# Nanobody replacements at a DUF1508 interface

Target, a DUF1508 domain-containing protein from Amycolatopsis: MAAARFQIFRAESDRVLWRFLSANNRSIARSAEDFPDPGACMVSLKELIRVVDTASILTVRTGQGLWRWQLRAGSADLAVSGRQYQRRIRASDAGSAFQDLAGKVQDVADLRAVSFDRTGT

Starting binder, a nanobody numbered sequentially along its chain: QVQLVESGGGLVQPGGSLRLSCVASGFTISNSGMNWFRQAPGKEREFVAGVSAIGGRTYYADSVKGRFTVSRDDAKNTVYLQMNSLKPEDTGVYYCKRFDVLSDKFLWGQGTQVTVSS

Here is the predicted structure of the unmutated complex.
């Protein structure tokens, strides 16, 4: 299925994150926190998928008129946008779009830890 | 301002205890996972302990498991690291860390020195 997908990856200091990629490999979202290992990351990702449809999209201003969205379930931030947006409404719309796409993901069991060391760049 | 400030470090004998604090300002830790790292002279920073936002799950490096306890007090916007049965190998600068959405980078505290020496 050539669709948007989750990917677990290893970052600096052996920390692990997940990201959500479009069919064209553009970063839509990533985990709002990092994890010590792929197992811990998978647990958090499974919880995200369980609650994504009912979670809240919040927007945060990052500076100079740029915006990001965050996804919050209860008191915990689970995801953040992979990019920044010029307008708040664009960030908000992108967050809602992420909820729709992520809510359609059916095969979390195929997620794998993948080493993409991008923290040096 | 968004910052993390560690305190509670010092000089202690082997077998002793210390309690580190990390006070956050400019953001509310209740929504964030929080981590402790340490760095010995001439070595890379290494993960020590962390507490997740979801479910309050705790994680420990193997070298500190059973001796260190991480906790959070969201009302005080503070994360703690209780360090018991300290060893000379625990010597280093201890940092707390979280991901900062505003800068799209990890936010690090200034660090607090822990020295375990007889």
């Amino acid at each position: 299925m050539a669709a948007a997908r989750f990917q677990i990856f290893r970052a600096e200091s052996d920390r692990v994150l997940w990201r959500f990629l479009s069919a064209n490999n553009r970063s839509i979202a990533r985990s709002a926190e990092d994890f010590p290992d792929p197992g811990a990351c998978m647990v958090s990702l499974k919880e995200l998928i369980r609650v994504v449809d009912t979670a809240s999209i919040l927007t945060v201003r990052t500076g100079q008129g740029l915006w990001r969205w965050q996804l919050r379930a209860g008191s915990a931030d689970l995801a953040v946008s992979g990019r920044q947006y010029q307008r708040r409404i664009r960030a908000s719309d992108a967050g809602s779009a992420f909820q729709d796409l992520a809510g359609k993901v059916q095969d979390v069991a195929d997620l794998r830890a993948v080493s993409f060391d991008r923290t040096g760049t | 301002q968004v910052q993390l400030v560690e305190s509670g470090g010092g000089l202690v004998q082997p077998g002793g205890s210390l309690r580190l604090s990390c006070v956050a300002s400019g953001f509310t830790i209740s929504n964030s996972g929080m981590n402790w790292f340490r760095q010995a002279p001439g070595k890379e920073r290494e993960f020590v302990a962390g507490v997740s936002a979801i479910g309050g799950r705790t994680y420990y490096a193997d070298s500190v498991k059973g001796r260190f306890t991480v906790s959070r007090d969201d009302a005080k916007n503070t994360v703690y690291l209780q360090m018991n049965s300290l060893k000379p190998e625990d010597t280093g600068v201890y940092y707390c860390k979280r991901f900062d959405v505003l800068s799209d980078k990890f936010l690090w505290g200034q660090g607090t020195q822990v020295t375990v020496s007889s």

The target site includes a helix (A40, V43, E47), loops (A32 to P36, S75) and strands that mix charged residues (R15, R30, R68, D77) with nonpolar ones (L17, V60, V80).

All structures and effects here come from modelling, and none has been checked by experiment. Each round alters the parent, the best design so far.

## Round 1: S52F/A53P/L102S

Binder S52 grazes target E33, while A53 and L102 rest on target A76 and V60. What does replacing all three do?

Result: Predicted affinity falls sharply, and no reliable binding pose emerges. Added bulk or a stiffer CDR2 could be responsible, but the replacements cannot be separated.

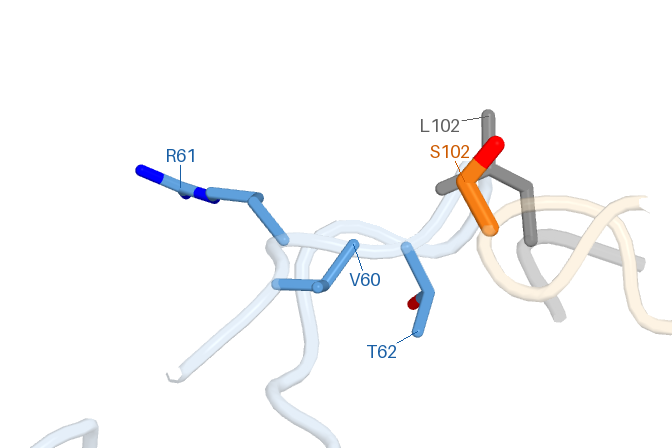
L102S near target V60, R61 and T62, with the old side chain gray, the new one orange and the target blue. Each close-up shows one of several predicted models, with close polar atoms joined by dashes; the text goes by what most predictions agree on, which may be fewer bonds.

## Round 2: N31S/Y59A/F106R

Binder N31 hydrogen-bonds to target R72, S75 and D77. Y59 lies against target P36 and A40, and F106 against target D34. How does this combination fare?

Result: It is predicted to be strongly deleterious, with no dependable pose. Removing both aromatic rings while shortening N31 may sacrifice too much contact.

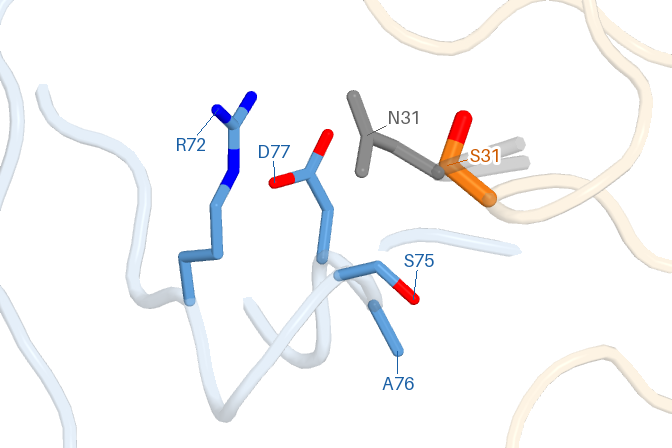
N31S near target R72, S75, A76 and D77.

## Round 3: A53E

Binder A53 sits against target A76. What happens with glutamate here?

Result: A53E is expected to hurt badly, and the binder finds no convincing placement. Repulsion from nearby target E33 is a plausible cause.

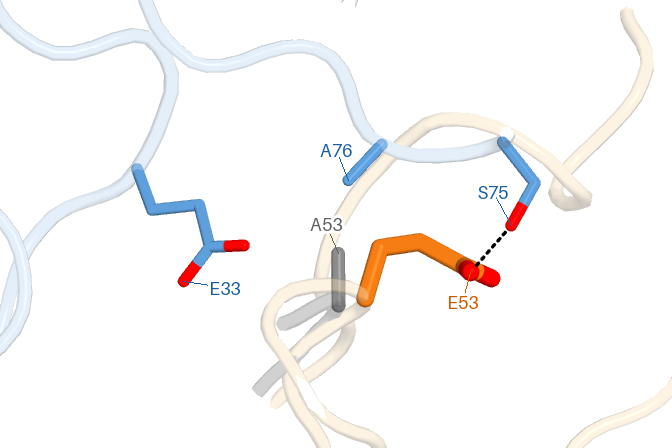
A53E near target E33, S75 and A76.

## Round 4: G33F

The backbone of binder G33 hydrogen-bonds to target E33. What does adding a ring do?

Result: Predicted affinity drops steeply and the pose becomes uncertain. Glycine probably permits a close approach that phenylalanine obstructs.

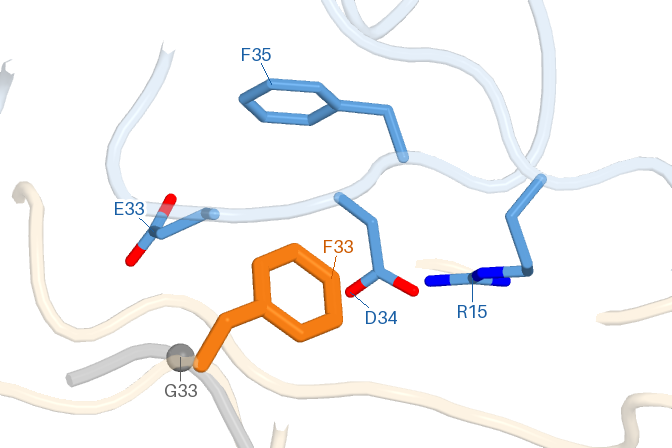
G33F near target R15, E33, D34 and F35.

## Round 5: I29F

Binder I29, in CDR1, has no lasting target contact. Does phenylalanine make a difference?

Result: I29F is expected to enhance affinity greatly and joins the parent. F29 only brushes target R72, so direct contact hardly explains the gain; the ring may reshape CDR1. Binder S30 gains a hydrogen bond to target D77, F99 reaches target V80, and V101 moves from target V80 to V60. Binder N31 and G33 lose their bonds to target R72 and E33.

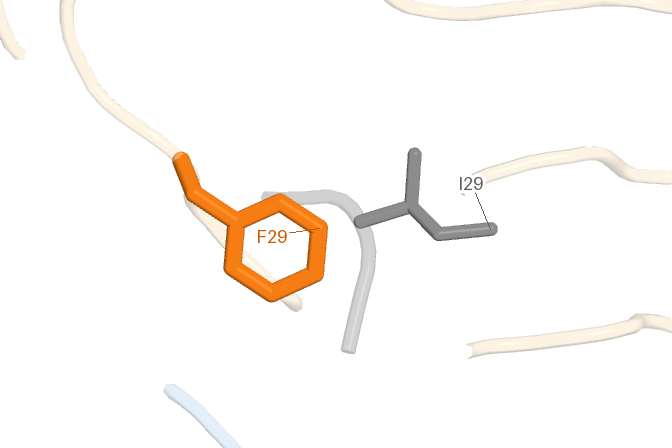
I29F, with the old binder laid onto the new pose.

## Round 6: S30N

Binder S30 now hydrogen-bonds to target D77. How does asparagine compare?

Result: The replacement is predicted to be neutral, so the parent stays. N30 leans on target D77 without that bond, while the binder's F29 backbone gains one to target R72, perhaps compensating.

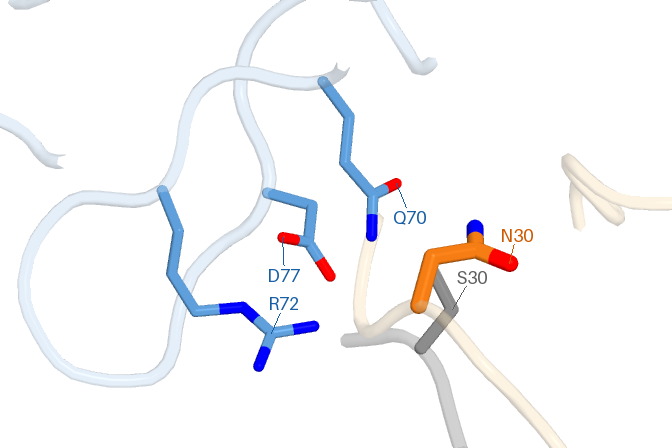
S30N near target Q70, R72 and D77.

## Round 7: S30N/S32V/D104F

Binder S30 bonds to target D77, S32 skims target A32 and D77, and D104 forms salt bridges with target R30 and R68. What follows from replacing them together?

Result: Predicted affinity rises, and all three carry forward. F104 lies against target R30, R68 and V80. N30 has no stable contact, V32 grazes target D77, and binder L102 loosens from target V60. An aromatic ring can suit both arginine and valine, but although S30N alone is neutral, the gain cannot be assigned to D104F.

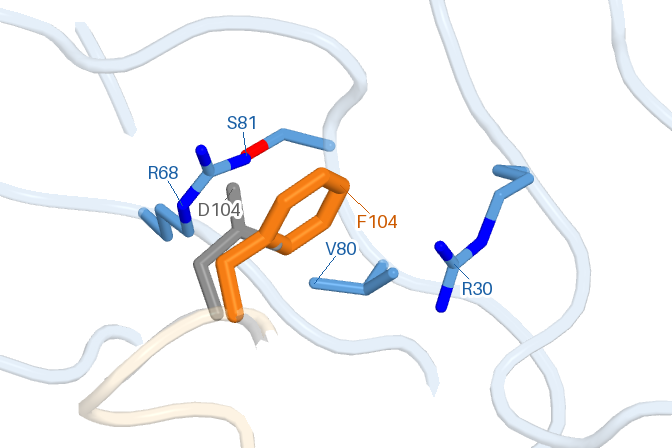
D104F near target R30, R68, V80 and S81.

## Round 8: S52E/K97R/V101H

Binder S52 hydrogen-bonds to target E33, K97 pairs with target D34 near R15, and V101 contacts target V60 and Q70. What is the combined effect?

Result: This set is expected to reduce affinity severely. R97 keeps the salt bridge, but E52 puts negative charge beside target E33. H101 bonds to target Q70 and settles on A32, D77 and V80, while binder F99 loses target R30 and V80. Repulsion and disturbed CDR3 packing may both contribute.

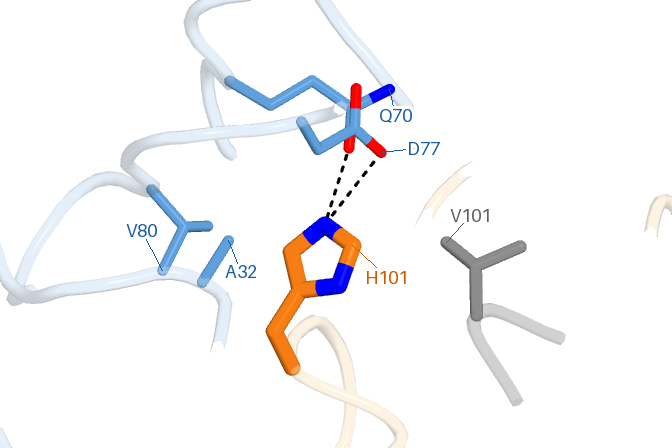
V101H near target A32, Q70, D77 and V80, with the old binder laid onto the new pose.

## Round 9: L102S

Binder L102 now only skims target V60 through G63. What does serine do on its own?

Result: Predicted affinity holds steady, and the parent is retained. S102 makes a backbone hydrogen bond with target G63. The leucine seems dispensable, which points toward the CDR2 replacements in round 1, although that parent differed.

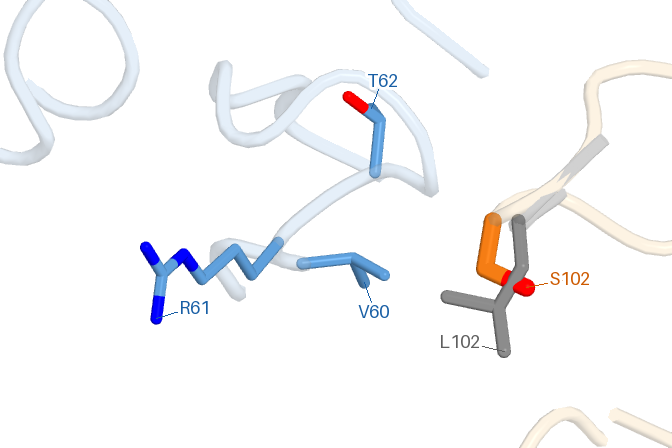
L102S near target V60, R61 and T62.

## Round 10: I54S

Binder I54 nestles against target E47 and L78. What comes of a small polar side chain?

Result: I54S is expected to make little difference and is not adopted. S54 just reaches target A76, and binder S52 loses its bond to target E33. The lost contacts apparently contribute little.

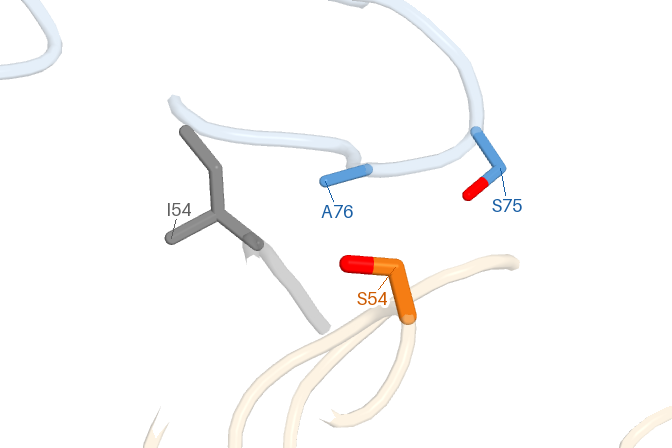
I54S near target S75 and A76, with the old binder laid onto the new pose.

## Round 11: F99L

Binder F99 covers target R30, A32 and V80. How does leucine perform?

Result: F99L is expected to hurt. L99 contacts target E33 instead, binder V101 leaves target V60 and Q70 for A32 and V80, and binder F106 loses target L17. The flat ring probably helps position the rest of CDR3.

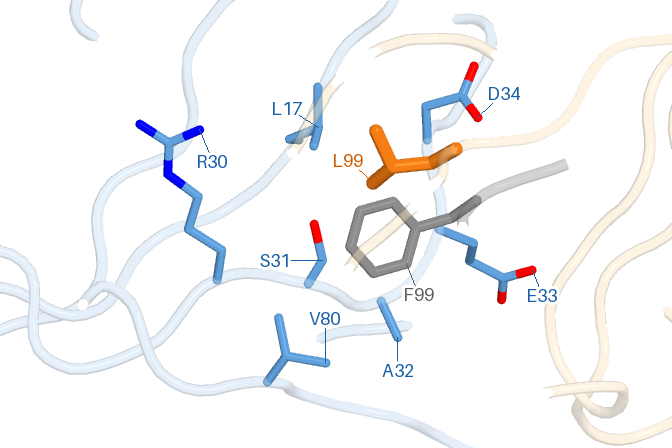
F99L near target L17, R30, A32, E33 and V80.

## Round 12: I54Y/R57K/V101Y

Binder I54 touches target E47 and L78, R57 touches target V43, and V101 touches target V60 and Q70. What do two tyrosines and a lysine bring?

Result: A large fall in affinity is predicted. Y54 adds target A73 and A76, and Y101 bonds to target D77 but leaves V60. K57 has no lasting contact, and binder F99 loses target R30. These losses may outweigh the additions, though no replacement is isolated.

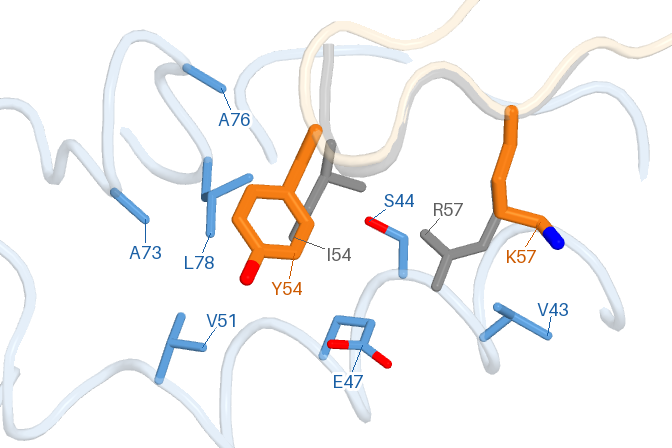
I54Y and R57K near target V43, E47, A73, A76 and L78.

## Round 13: F106H

Binder F106 rests on target L17, E33 and D34. How does a smaller, polar ring compare?

Result: F106H is predicted to be highly deleterious. H106 retains only target D34, while binder F99 loses target V80 and V101 loses target Q70. Despite the acidic neighbours, this spot seems to favor a nonpolar ring that reaches target L17.

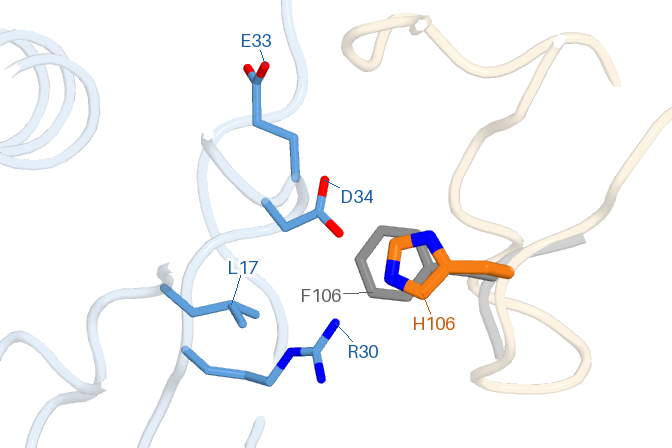
F106H near target L17, R30, E33 and D34.

## Round 14: V101A

Binder V101 meets target V60 and Q70. What does trimming it do?

Result: Predicted affinity falls and the pose shifts. A101 lies on target A32 and V80, its backbone bonding to target R30. Binder F99 trades target R30 and V80 for L17 and E33, and binder F104 loses target R68. Valine's size may keep CDR3 in register.

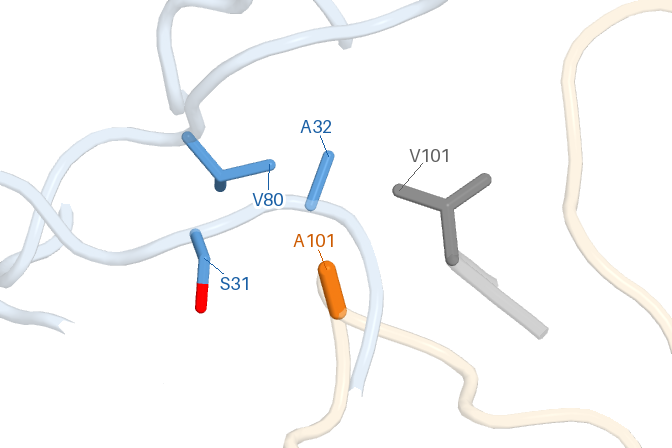
V101A near target S31, A32 and V80, with the old binder laid onto the new pose.

## Round 15: N30S/V32Y/I54L

Binder N30 has no stable contact, V32 grazes target D77, and I54 contacts target E47 and L78. How does this trio fare?

Result: It is expected to reduce affinity greatly. L54 keeps the same partners, and S30 and Y32 make only glancing contacts. The pose moves, however, pulling binder F99 off target R30 and V80, and S52 off target E33. Since positions 30 and 54 tolerate single replacements, bulky Y32 is the likeliest cause, though it is not isolated.

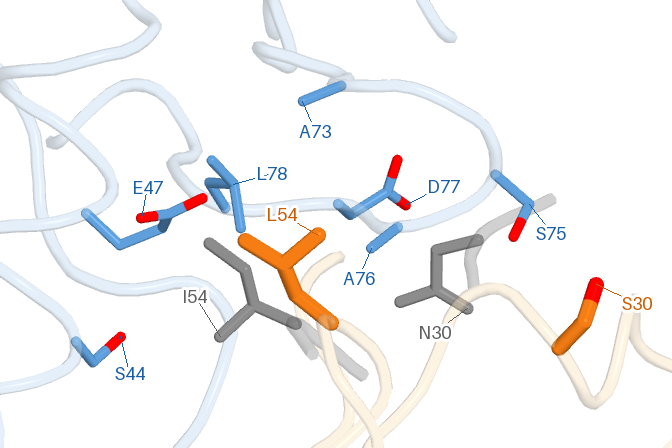
I54L and N30S near target E47, S75, A76, D77 and L78.

## Round 16: A53L

Binder A53 still sits against target A76. What happens with leucine here?

Result: A53L is expected to help and enters the parent. L53 keeps target A76, and the backbones of binder L53 and G33 gain hydrogen bonds to target E33. Binder V32 also meets target E33 and the F29 backbone bonds to target Q70, though F99 and F106 give up target A32 and E33, respectively. Leucine may fill the space without glutamate's charge penalty, although round 3 uses a different parent.

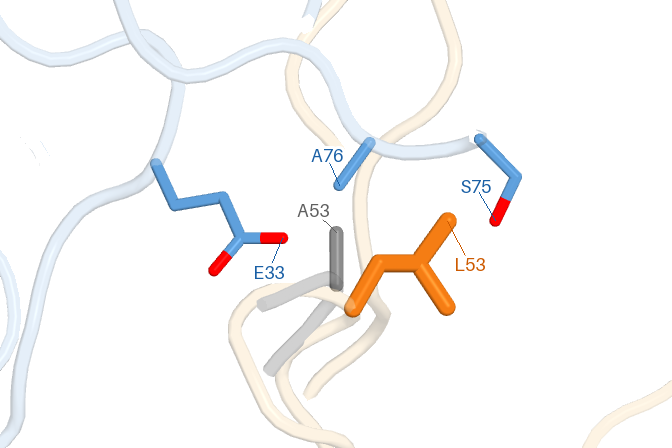
A53L near target E33, S75 and A76.

## What the predictions favor

The best design, I29F/S30N/S32V/A53L/D104F, has a confidently modelled interface and much higher predicted affinity than the start.

Final sequence: QVQLVESGGGLVQPGGSLRLSCVASGFTFNNVGMNWFRQAPGKEREFVAGVSLIGGRTYYADSVKGRFTVSRDDAKNTVYLQMNSLKPEDTGVYYCKRFDVLSFKFLWGQGTQVTVSS

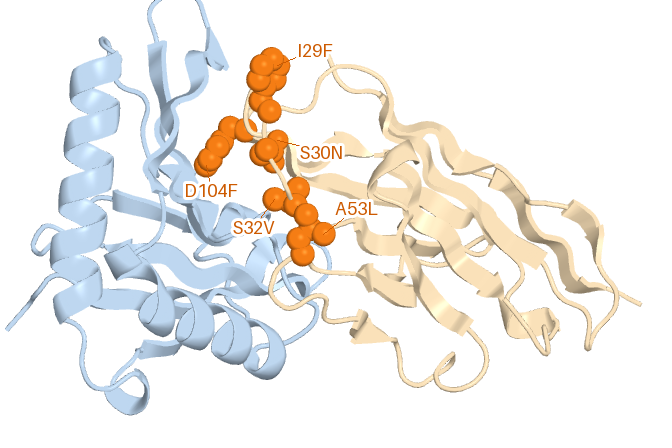
The final complex, with the target pale blue, the binder pale orange and the replaced side chains as orange spheres.

The predictions favor a nonpolar, aromatic CDR3: binder F99 on target R30 and V80, F106 on target L17, and medium-sized V101 on target V60 and Q70. Binder F104 fits the same patch, although its benefit is never isolated. In CDR1, binder F29 is favored and ends up against target V60.

Around target E33, the preferred binder residues are glycine at 33, serine at 52 and leucine at 53. Binder N31 on target D77, Y59 on target P36 and K97 on target D34 persist, but are never replaced alone. Binder positions 30, 54 and 102 tolerate small polar residues.

The predictions argue against acidic side chains near target E33, bulk at binder 33 and possibly 32, and smaller side chains at binder 99, 101 or 106.